Client: The target is the SET domain of mouse PR domain zinc finger protein 4: KQLVLRQSIVGTDVVGVLPLIGVWTAETIPVRTCFGPLIGQQSHSLEVAEWTDKAVNHVWKIYHTGVLEFCIITTDENECNWMMFVRKARNREEQNLVAYPHDGKIYFCTSQDIPPESELLFYYS

The starting antibody Fv is: VH: QVQLVQSGAEVKKPGSSVKVSCKASGYTFTKYFIHWVRQAPGQGLEWMGIIVPRDGNTYYNQRFKGRVTITADESTSTAYMELSSLRSEDTAVYYCARYDLEPFTFDYWGQGTLVTVSS VL: DIVMTQTPLSLSVTPGQPASISCRSSQSLLYKNIFTFLHWYLQKPGQSPQLLIYKASNRFSGVPDRFSGSGSGTDFTLKISRVEAEDVGVYYCMQGLQAPYTFGQGTKLEIK

In silico complex, binder last:
Amino acid sequence: KQLVLRQSIVGTDVVGVLPLIGVWTAETIPVRTCFGPLIGQQSHSLEVAEWTDKAVNHVWKIYHTGVLEFCIITTDENECNWMMFVRKARNREEQNLVAYPHDGKIYFCTSQDIPPESELLFYYS
Amino acid sequence: QVQLVQSGAEVKKPGSSVKVSCKASGYTFTKYFIHWVRQAPGQGLEWMGIIVPRDGNTYYNQRFKGRVTITADESTSTAYMELSSLRSEDTAVYYCARYDLEPFTFDYWGQGTLVTVSS
Amino acid sequence: DIVMTQTPLSLSVTPGQPASISCRSSQSLLYKNIFTFLHWYLQKPGQSPQLLIYKASNRFSGVPDRFSGSGSGTDFTLKISRVEAEDVGVYYCMQGLQAPYTFGQGTKLEIK
Repeated sequence: KQLVLRQSIVGTDVVGVLPLIGVWTAETIPVRTCFGPLIGQQSHSLEVAEWTDKAVNHVWKIYHTGVLEFCIITTDENECNWMMFVRKARNREEQNLVAYPHDGKIYFCTSQDIPPESELLFYYS
Repeated sequence: QVQLVQSGAEVKKPGSSVKVSCKASGYTFTKYFIHWVRQAPGQGLEWMGIIVPRDGNTYYNQRFKGRVTITADESTSTAYMELSSLRSEDTAVYYCARYDLEPFTFDYWGQGTLVTVSS
Repeated sequence: DIVMTQTPLSLSVTPGQPASISCRSSQSLLYKNIFTFLHWYLQKPGQSPQLLIYKASNRFSGVPDRFSGSGSGTDFTLKISRVEAEDVGVYYCMQGLQAPYTFGQGTKLEIK
């Protein structure tokens, strides 16, 4: 209701141009609003943790005190919630969400008031 | 009011190049994508390529490989399509179209620019 | 490339009567089990194409409710419940799932 799915502005896959779903605001979202948890497949595999940064939208690394603890994998849309479509900011200037680990789960919390018609873009805390 | 205004008709000789402009108004230029589509006389529509004006990223229909260049000038809210090494079969109306992010498709089109290639 | 096939290629319709246009894609246009990237355009004589239906069944703003789109997967239909004189032109389906984006051959609608 407050959020809608639209084409992401942060990227079109240059090779084999495909639609890229992003999550956008329909209304102003106040600072310190939290969404979550991110739902996906949890993995403790070191092989998954070694996947390249190019798979960033499908592998979410969970750190505790600077140490990688596990990953959440969002490659299967049927095993995930809408948060899998929230894109990573390309830099801190675009960021309006912080990915916040809590009790082994990922939450996205707004870092500023976000006007309507804005794409939600996270960065790691 | 969203508007895309294209440059005027051109007559070109084979082997030359043409550059068509598409000036956007009535919306924030960098929040949407621009595509180019052409239509030969009496024929259907053929997609040529895309530009993302915010970052300049482009992708072209491989049928035009090496002959099409799409650019955008954010400061003038204008997109350009250049087609080189023109052939008689490139005679067509060339359209720019705004790609709207909610419907994931073209919502507004320019008026079209006829490019005629003849010797 | 995804091939888009329209039938019929030409229609002649008495005003007030319904019309139906079919579009078939060479592969499914369903993306992420969420959106179907099949769109319909009308090109009136001497004009640029205009959007009618997006994502299979959504009417674009300002499009009369006598136009409707349906279908899923690879088979799609545009219906006009009561054809009016202003509906004359060429109707195109288009897939927006993957580049190169491709159009059907077009269906020319004429009034008897």

Where do they meet?

Consultant: The heavy chain covers target Arg6, Gln7, Ile9 and Trp24 and forms a salt bridge with target Arg90. Light-chain CDR-L1 lies against a hydrophobic target patch of Leu5, Pro19, Ile21 and Phe85. Numbering is sequential along each chain. All structures and binding effects here are computed predictions, not laboratory measurements.

Client: What does light-chain Lys32Tyr + Ala99Tyr do? The lysine touches target Ile21 and Glu77, and the alanine target Val17.

Consultant: The modelled interface deteriorates sharply, and no reliable pose emerges. The added rings may crowd the site, but this mutant cannot separate their effects.

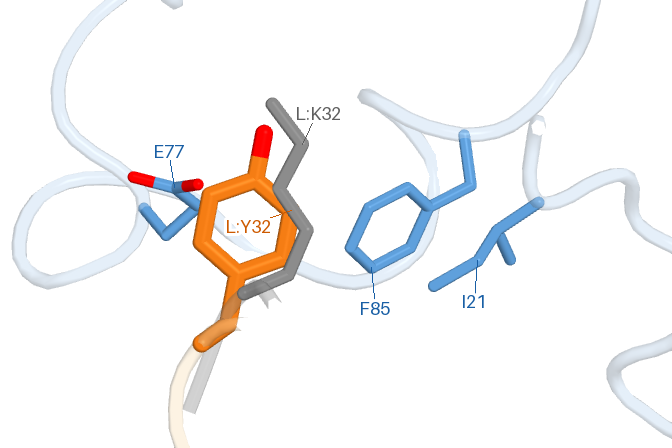
Light-chain Lys32Tyr, overlaid on the earlier pose, with the old side chain gray, the new one orange, and target Ile21, Glu77 and Phe85 blue. The close-ups each come from a single predicted structure, whose polar contacts are dashed; the text follows the consensus of the predictions, so the two can differ.

Client: And heavy-chain Lys31Arg, where the CDR-H1 lysine grazes target Ile9?

Consultant: It is predicted to destabilize the complex. The charge is conserved, and without a dependable pose the cause is unclear.

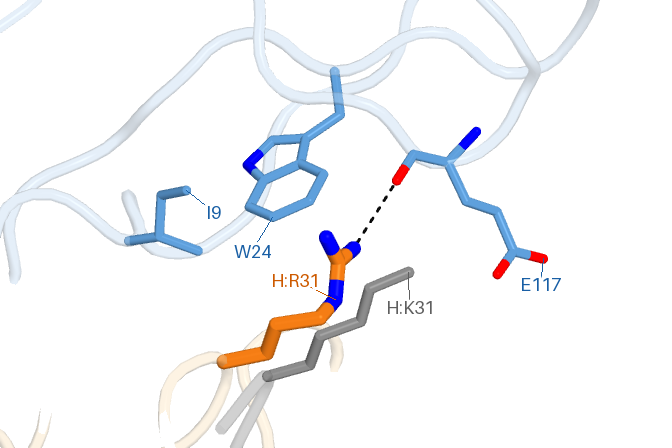
Heavy-chain Lys31Arg with target Ile9, Trp24 and Glu117.

Client: Light-chain Phe37 in CDR-L1 rests on target Pro19. What about Phe37Leu?

Consultant: The modelled interface deteriorates greatly, leaving the docking uncertain. Aromatic rings stack well on proline, and leucine may replace that contact poorly in these surroundings.

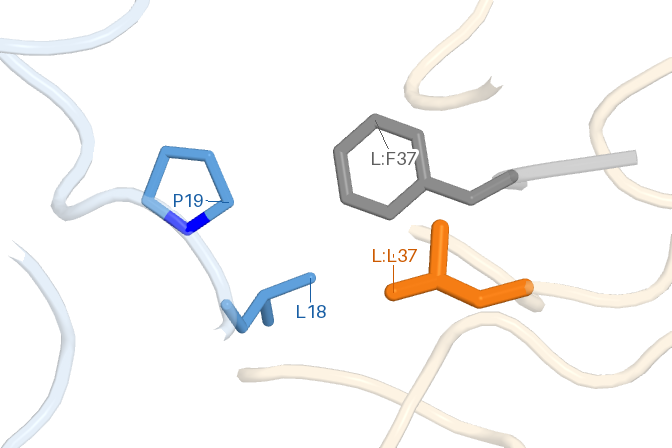
Light-chain Phe37Leu with target Leu18 and Pro19.

Client: What about light-chain Ala99Tyr alone, where CDR-L3 meets target Val17?

Consultant: It is predicted to destabilize the complex, with no trustworthy pose. Tyrosine may be too bulky here. The loss is smaller than with Lys32Tyr included, suggesting that change adds its own cost.

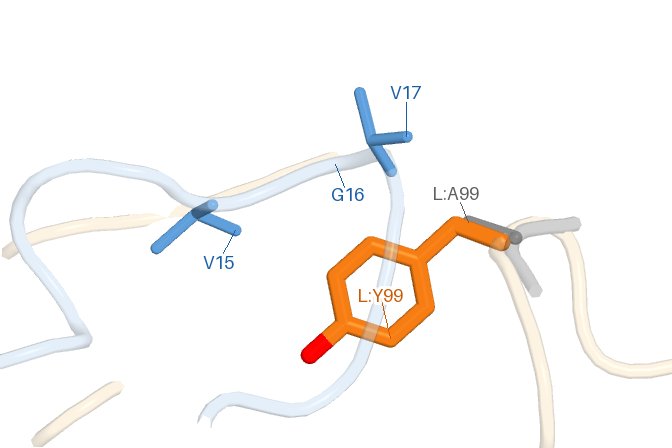
Light-chain Ala99Tyr with target Val15, Gly16 and Val17.

Client: How does light-chain Tyr31His + Phe37Leu fare? Both old rings touch target Pro19; the tyrosine also hydrogen-bonds to its backbone and contacts target Ile21.

Consultant: The modelled interface improves greatly, and this mutant replaces the starting design as the incumbent. His31 and Leu37 keep those contacts, while heavy-chain Phe33 and Arg54 gain target Ile9, and light-chain Leu97 gains target Leu18. Since Leu37 alone is harmful, the two smaller side chains may together let the antibody seat differently.

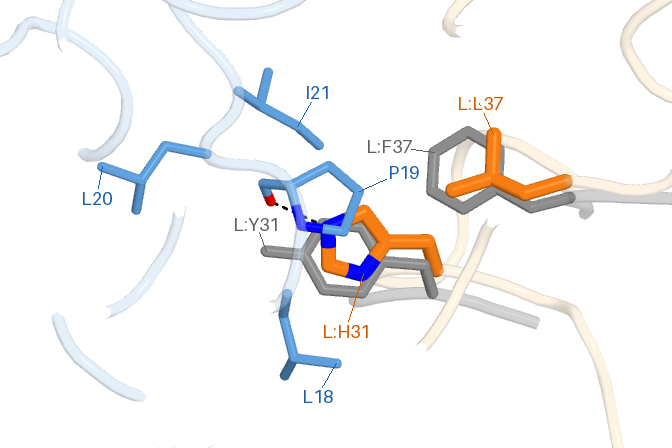
Light-chain Tyr31His + Phe37Leu with target Leu18, Pro19 and Ile21.

Client: And light-chain Lys32Asn + Ile34Ala? The lysine now touches target Ile21 and Phe85 and pairs with target Glu77; the isoleucine contacts target Leu5 and Phe85.

Consultant: This is predicted to destabilize the complex severely. No pose is reliable, but shortening both residues probably sacrifices hydrophobic packing along with the salt bridge.

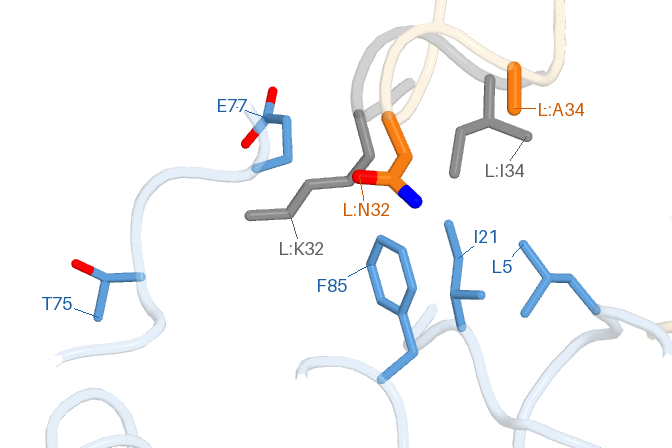
Light-chain Lys32Asn + Ile34Ala, overlaid on the earlier pose, with target Leu5, Ile21, Glu77 and Phe85.

Client: What of heavy-chain Leu101Glu + light-chain Ala99Val? The CDR-H3 leucine lies against target Gln7, Ile9 and Trp24, with a backbone hydrogen bond to Gln7. The alanine touches target Val17.

Consultant: The modelled interface deteriorates sharply, with no settled placement. Burying a charge beside isoleucine and tryptophan is a plausible cause, though neither change is isolated.

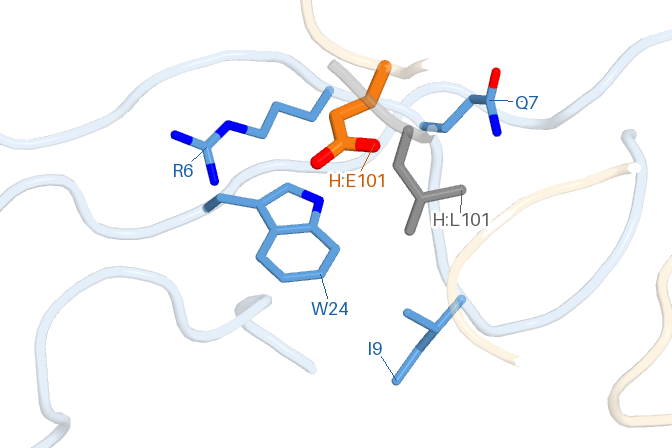
Heavy-chain Leu101Glu with target Gln7, Ile9 and Trp24.

Client: Heavy-chain Pro103 in CDR-H3 makes no consistent target contact. What happens with Pro103Leu?

Consultant: It is predicted to stabilize the complex and becomes the incumbent. Leucine makes no consistent contact either, but neighboring heavy-chain Glu102 gains a salt bridge with target Arg6. Removing proline may let the loop adjust. Some contacts go: heavy-chain Phe33 with target Gly11, light-chain Lys32 packing with target Glu77, and the hydrogen bond from light-chain Tyr101 to target Val17.

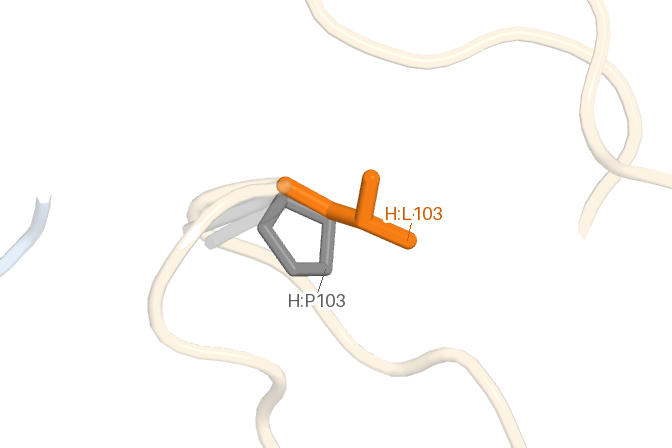
Heavy-chain Pro103Leu, with no target residue near enough to draw.

Client: And light-chain Ile34Val + Leu97Tyr? The isoleucine touches target Leu5 and Phe85, and the CDR-L3 leucine target Leu18.

Consultant: The modelled interface is essentially unchanged, so the incumbent stays. Both replacements keep the same partners, suggesting some latitude in size.

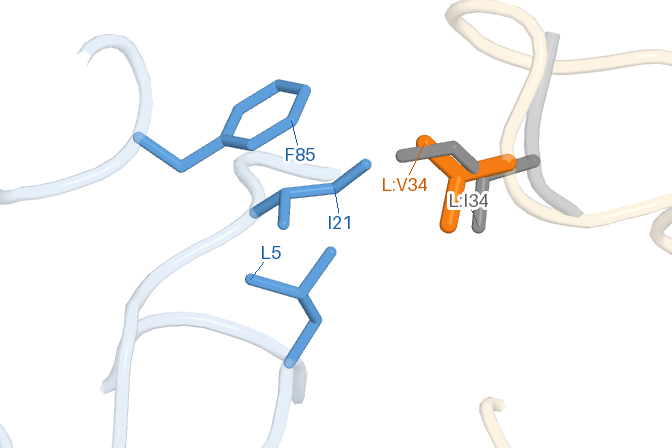
Light-chain Ile34Val with target Leu5, Ile21 and Phe85.

Client: What about the reversion, light-chain His31Tyr? Histidine contacts target Pro19 and Ile21 and bonds to the Pro19 backbone.

Consultant: Predicted stability is about the same, and the incumbent keeps histidine. Tyrosine preserves those interactions and adds target Leu18. Light-chain Lys32 takes over from Asn33 against target Glu77, and heavy-chain Tyr99 loses its hydrogen bond to target Gln7. With heavy-chain Leu103 present, light-chain Leu37 apparently no longer needs the histidine.

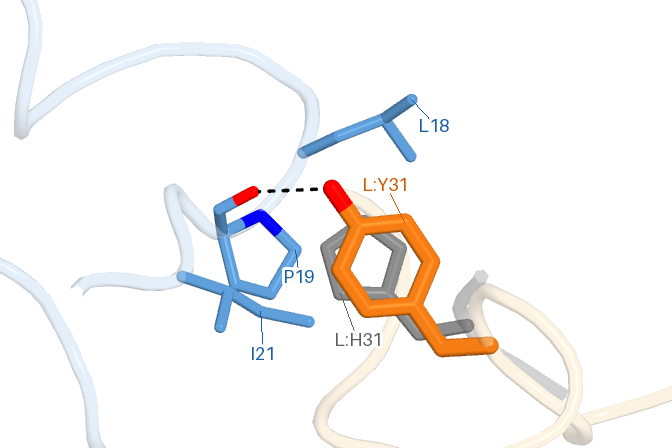
Light-chain His31Tyr with target Leu18, Pro19 and Ile21.

Client: Light-chain His31Arg + Lys32Tyr replaces that same histidine and the lysine on target Ile21 and Phe85. What follows?

Consultant: The modelled interface deteriorates greatly. Arginine keeps the backbone bond and forms a salt bridge with target Glu77, but stops packing against Pro19. Tyrosine touches target Leu5, Glu77 and Phe85. Light-chain Asn33, Ile34 and Leu97 lose contacts, so the new salt bridge may come at the expense of the surrounding fit.

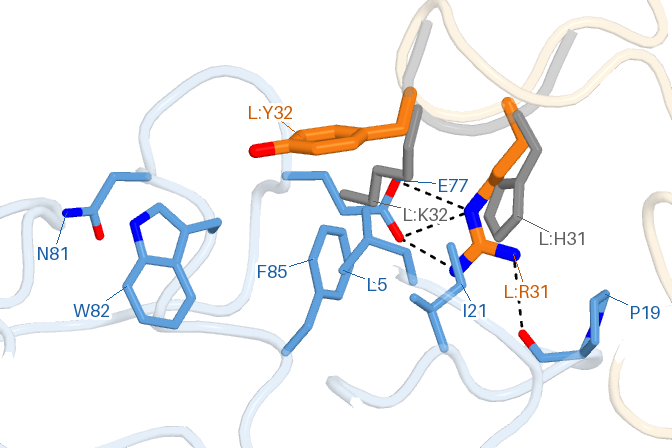
Light-chain His31Arg + Lys32Tyr, with the old binder overlaid on the new pose, beside target Leu5, Pro19, Ile21, Glu77 and Phe85.

Client: And light-chain Lys32Tyr + Asn33Gly? Beside that lysine, the asparagine touches target Glu77 and hydrogen-bonds to target Asn78.

Consultant: The pair is predicted to destabilize the complex. Tyrosine meets target Ile21, Glu77 and Phe85, while glycine only brushes Glu77. The lost hydrogen bond, a looser loop or the bulky ring could each contribute.

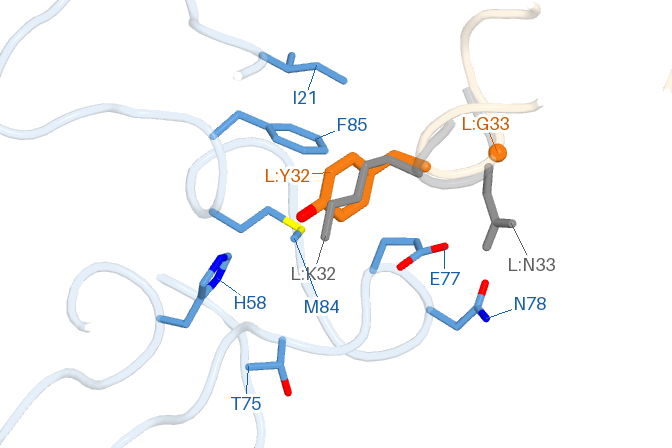
Light-chain Lys32Tyr + Asn33Gly with target Ile21, Glu77, Asn78 and Phe85.

Client: How about heavy-chain Val52Leu + light-chain His31Tyr? The CDR-H2 valine skims target Ile9 and Thr12; the histidine sits on target Pro19 and Ile21.

Consultant: The modelled interface deteriorates sharply. Tyrosine makes the same contacts as in the reversion, Leu52 has no lasting contact, and heavy-chain Arg54 loses target Ile9. Since His31Tyr alone is neutral, Val52Leu is the likely cause, perhaps by displacing its neighbors.

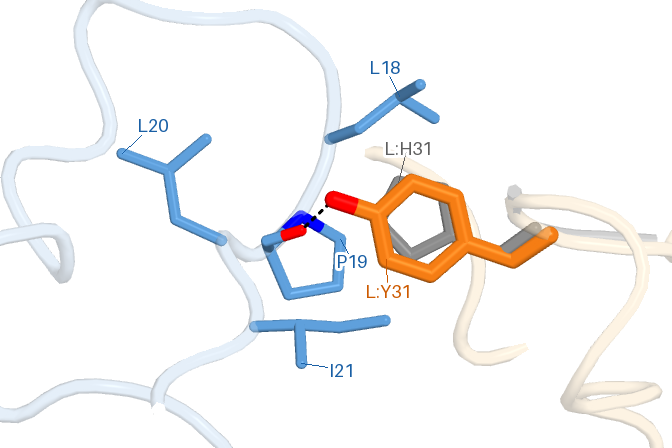
Light-chain His31Tyr with target Leu18, Pro19, Leu20 and Ile21.

Client: What does light-chain Leu97Ile + Ala99Val do? The leucine contacts target Leu18, and the alanine now shares a backbone hydrogen bond with target Val17.

Consultant: The modelled interface holds roughly level, and the incumbent stays. Ile97 only grazes target Leu18 and Pro19, and Val99 target Gly16 and Leu18. Heavy-chain Tyr99 loses its bond to target Gln7, but heavy-chain Ile50 reaches target Leu18, possibly compensating.

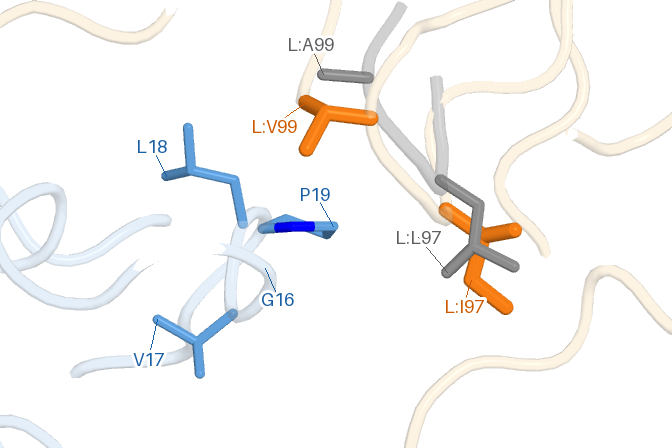
Light-chain Leu97Ile + Ala99Val with target Gly16, Val17, Leu18 and Pro19.

Client: And heavy-chain Arg54Lys? This CDR-H2 arginine touches target Ile9 and pairs with target Glu94, close to the like-charged target Arg90.

Consultant: Predicted stability hardly moves, so the change is not kept. Lysine retains Ile9 and stays near Arg90 but lacks the salt bridge, which suggests that bridge contributes little.

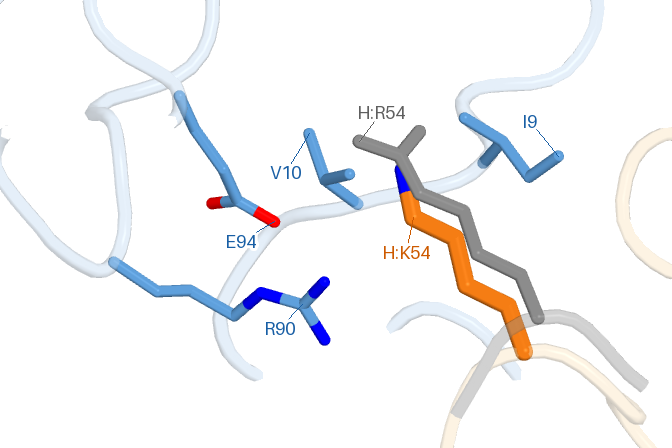
Heavy-chain Arg54Lys with target Ile9, Arg90 and Glu94.

Client: Which design is best overall?

Consultant: The one carrying light-chain Tyr31His + Phe37Leu and heavy-chain Pro103Leu. Its interface is confidently modelled and improves greatly on the start: VH: QVQLVQSGAEVKKPGSSVKVSCKASGYTFTKYFIHWVRQAPGQGLEWMGIIVPRDGNTYYNQRFKGRVTITADESTSTAYMELSSLRSEDTAVYYCARYDLELFTFDYWGQGTLVTVSS VL: DIVMTQTPLSLSVTPGQPASISCRSSQSLLHKNIFTLLHWYLQKPGQSPQLLIYKASNRFSGVPDRFSGSGSGTDFTLKISRVEAEDVGVYYCMQGLQAPYTFGQGTKLEIK

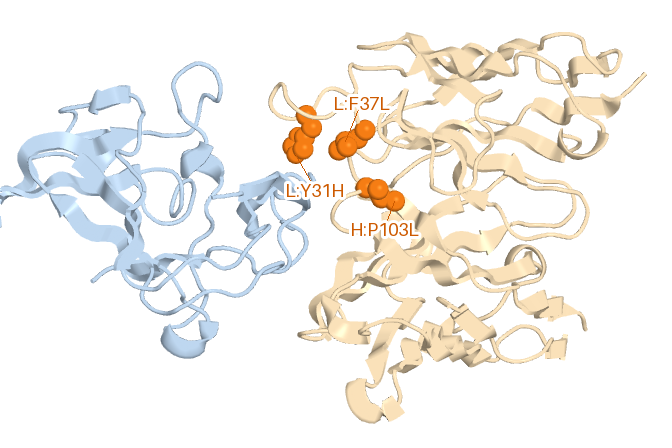
The whole final complex, with the target pale blue, the binder pale orange, and side chains differing from the start as orange spheres.

Client: What does this target want from a binder?

Consultant: The predictions favor hydrophobic packing edged with polar contacts. On the heavy chain, that means nonpolar Leu101 against target Ile9 and Trp24, aromatic Phe33, Tyr99 and Phe104 around target Gln7, and acidic Asp55 and Glu102 facing target Arg90 and Arg6. Leucine is preferred to proline at 103.

On the light chain, they favor histidine or tyrosine at 31, both touching and hydrogen-bonding to target Pro19, followed by Lys32, Asn33, and hydrophobic residues at 34 and 35. Leu37 depends on context, faring well only alongside light-chain His31 or heavy-chain Leu103. Light-chain 97 accepts several hydrophobic side chains, while 99 is best kept small.

They disfavor light-chain Tyr99, heavy-chain Arg31 and probably heavy-chain Leu52. On the weaker evidence of paired changes, they also argue against a charge at heavy-chain 101, arginine at light-chain 31, and replacing light-chain Lys32.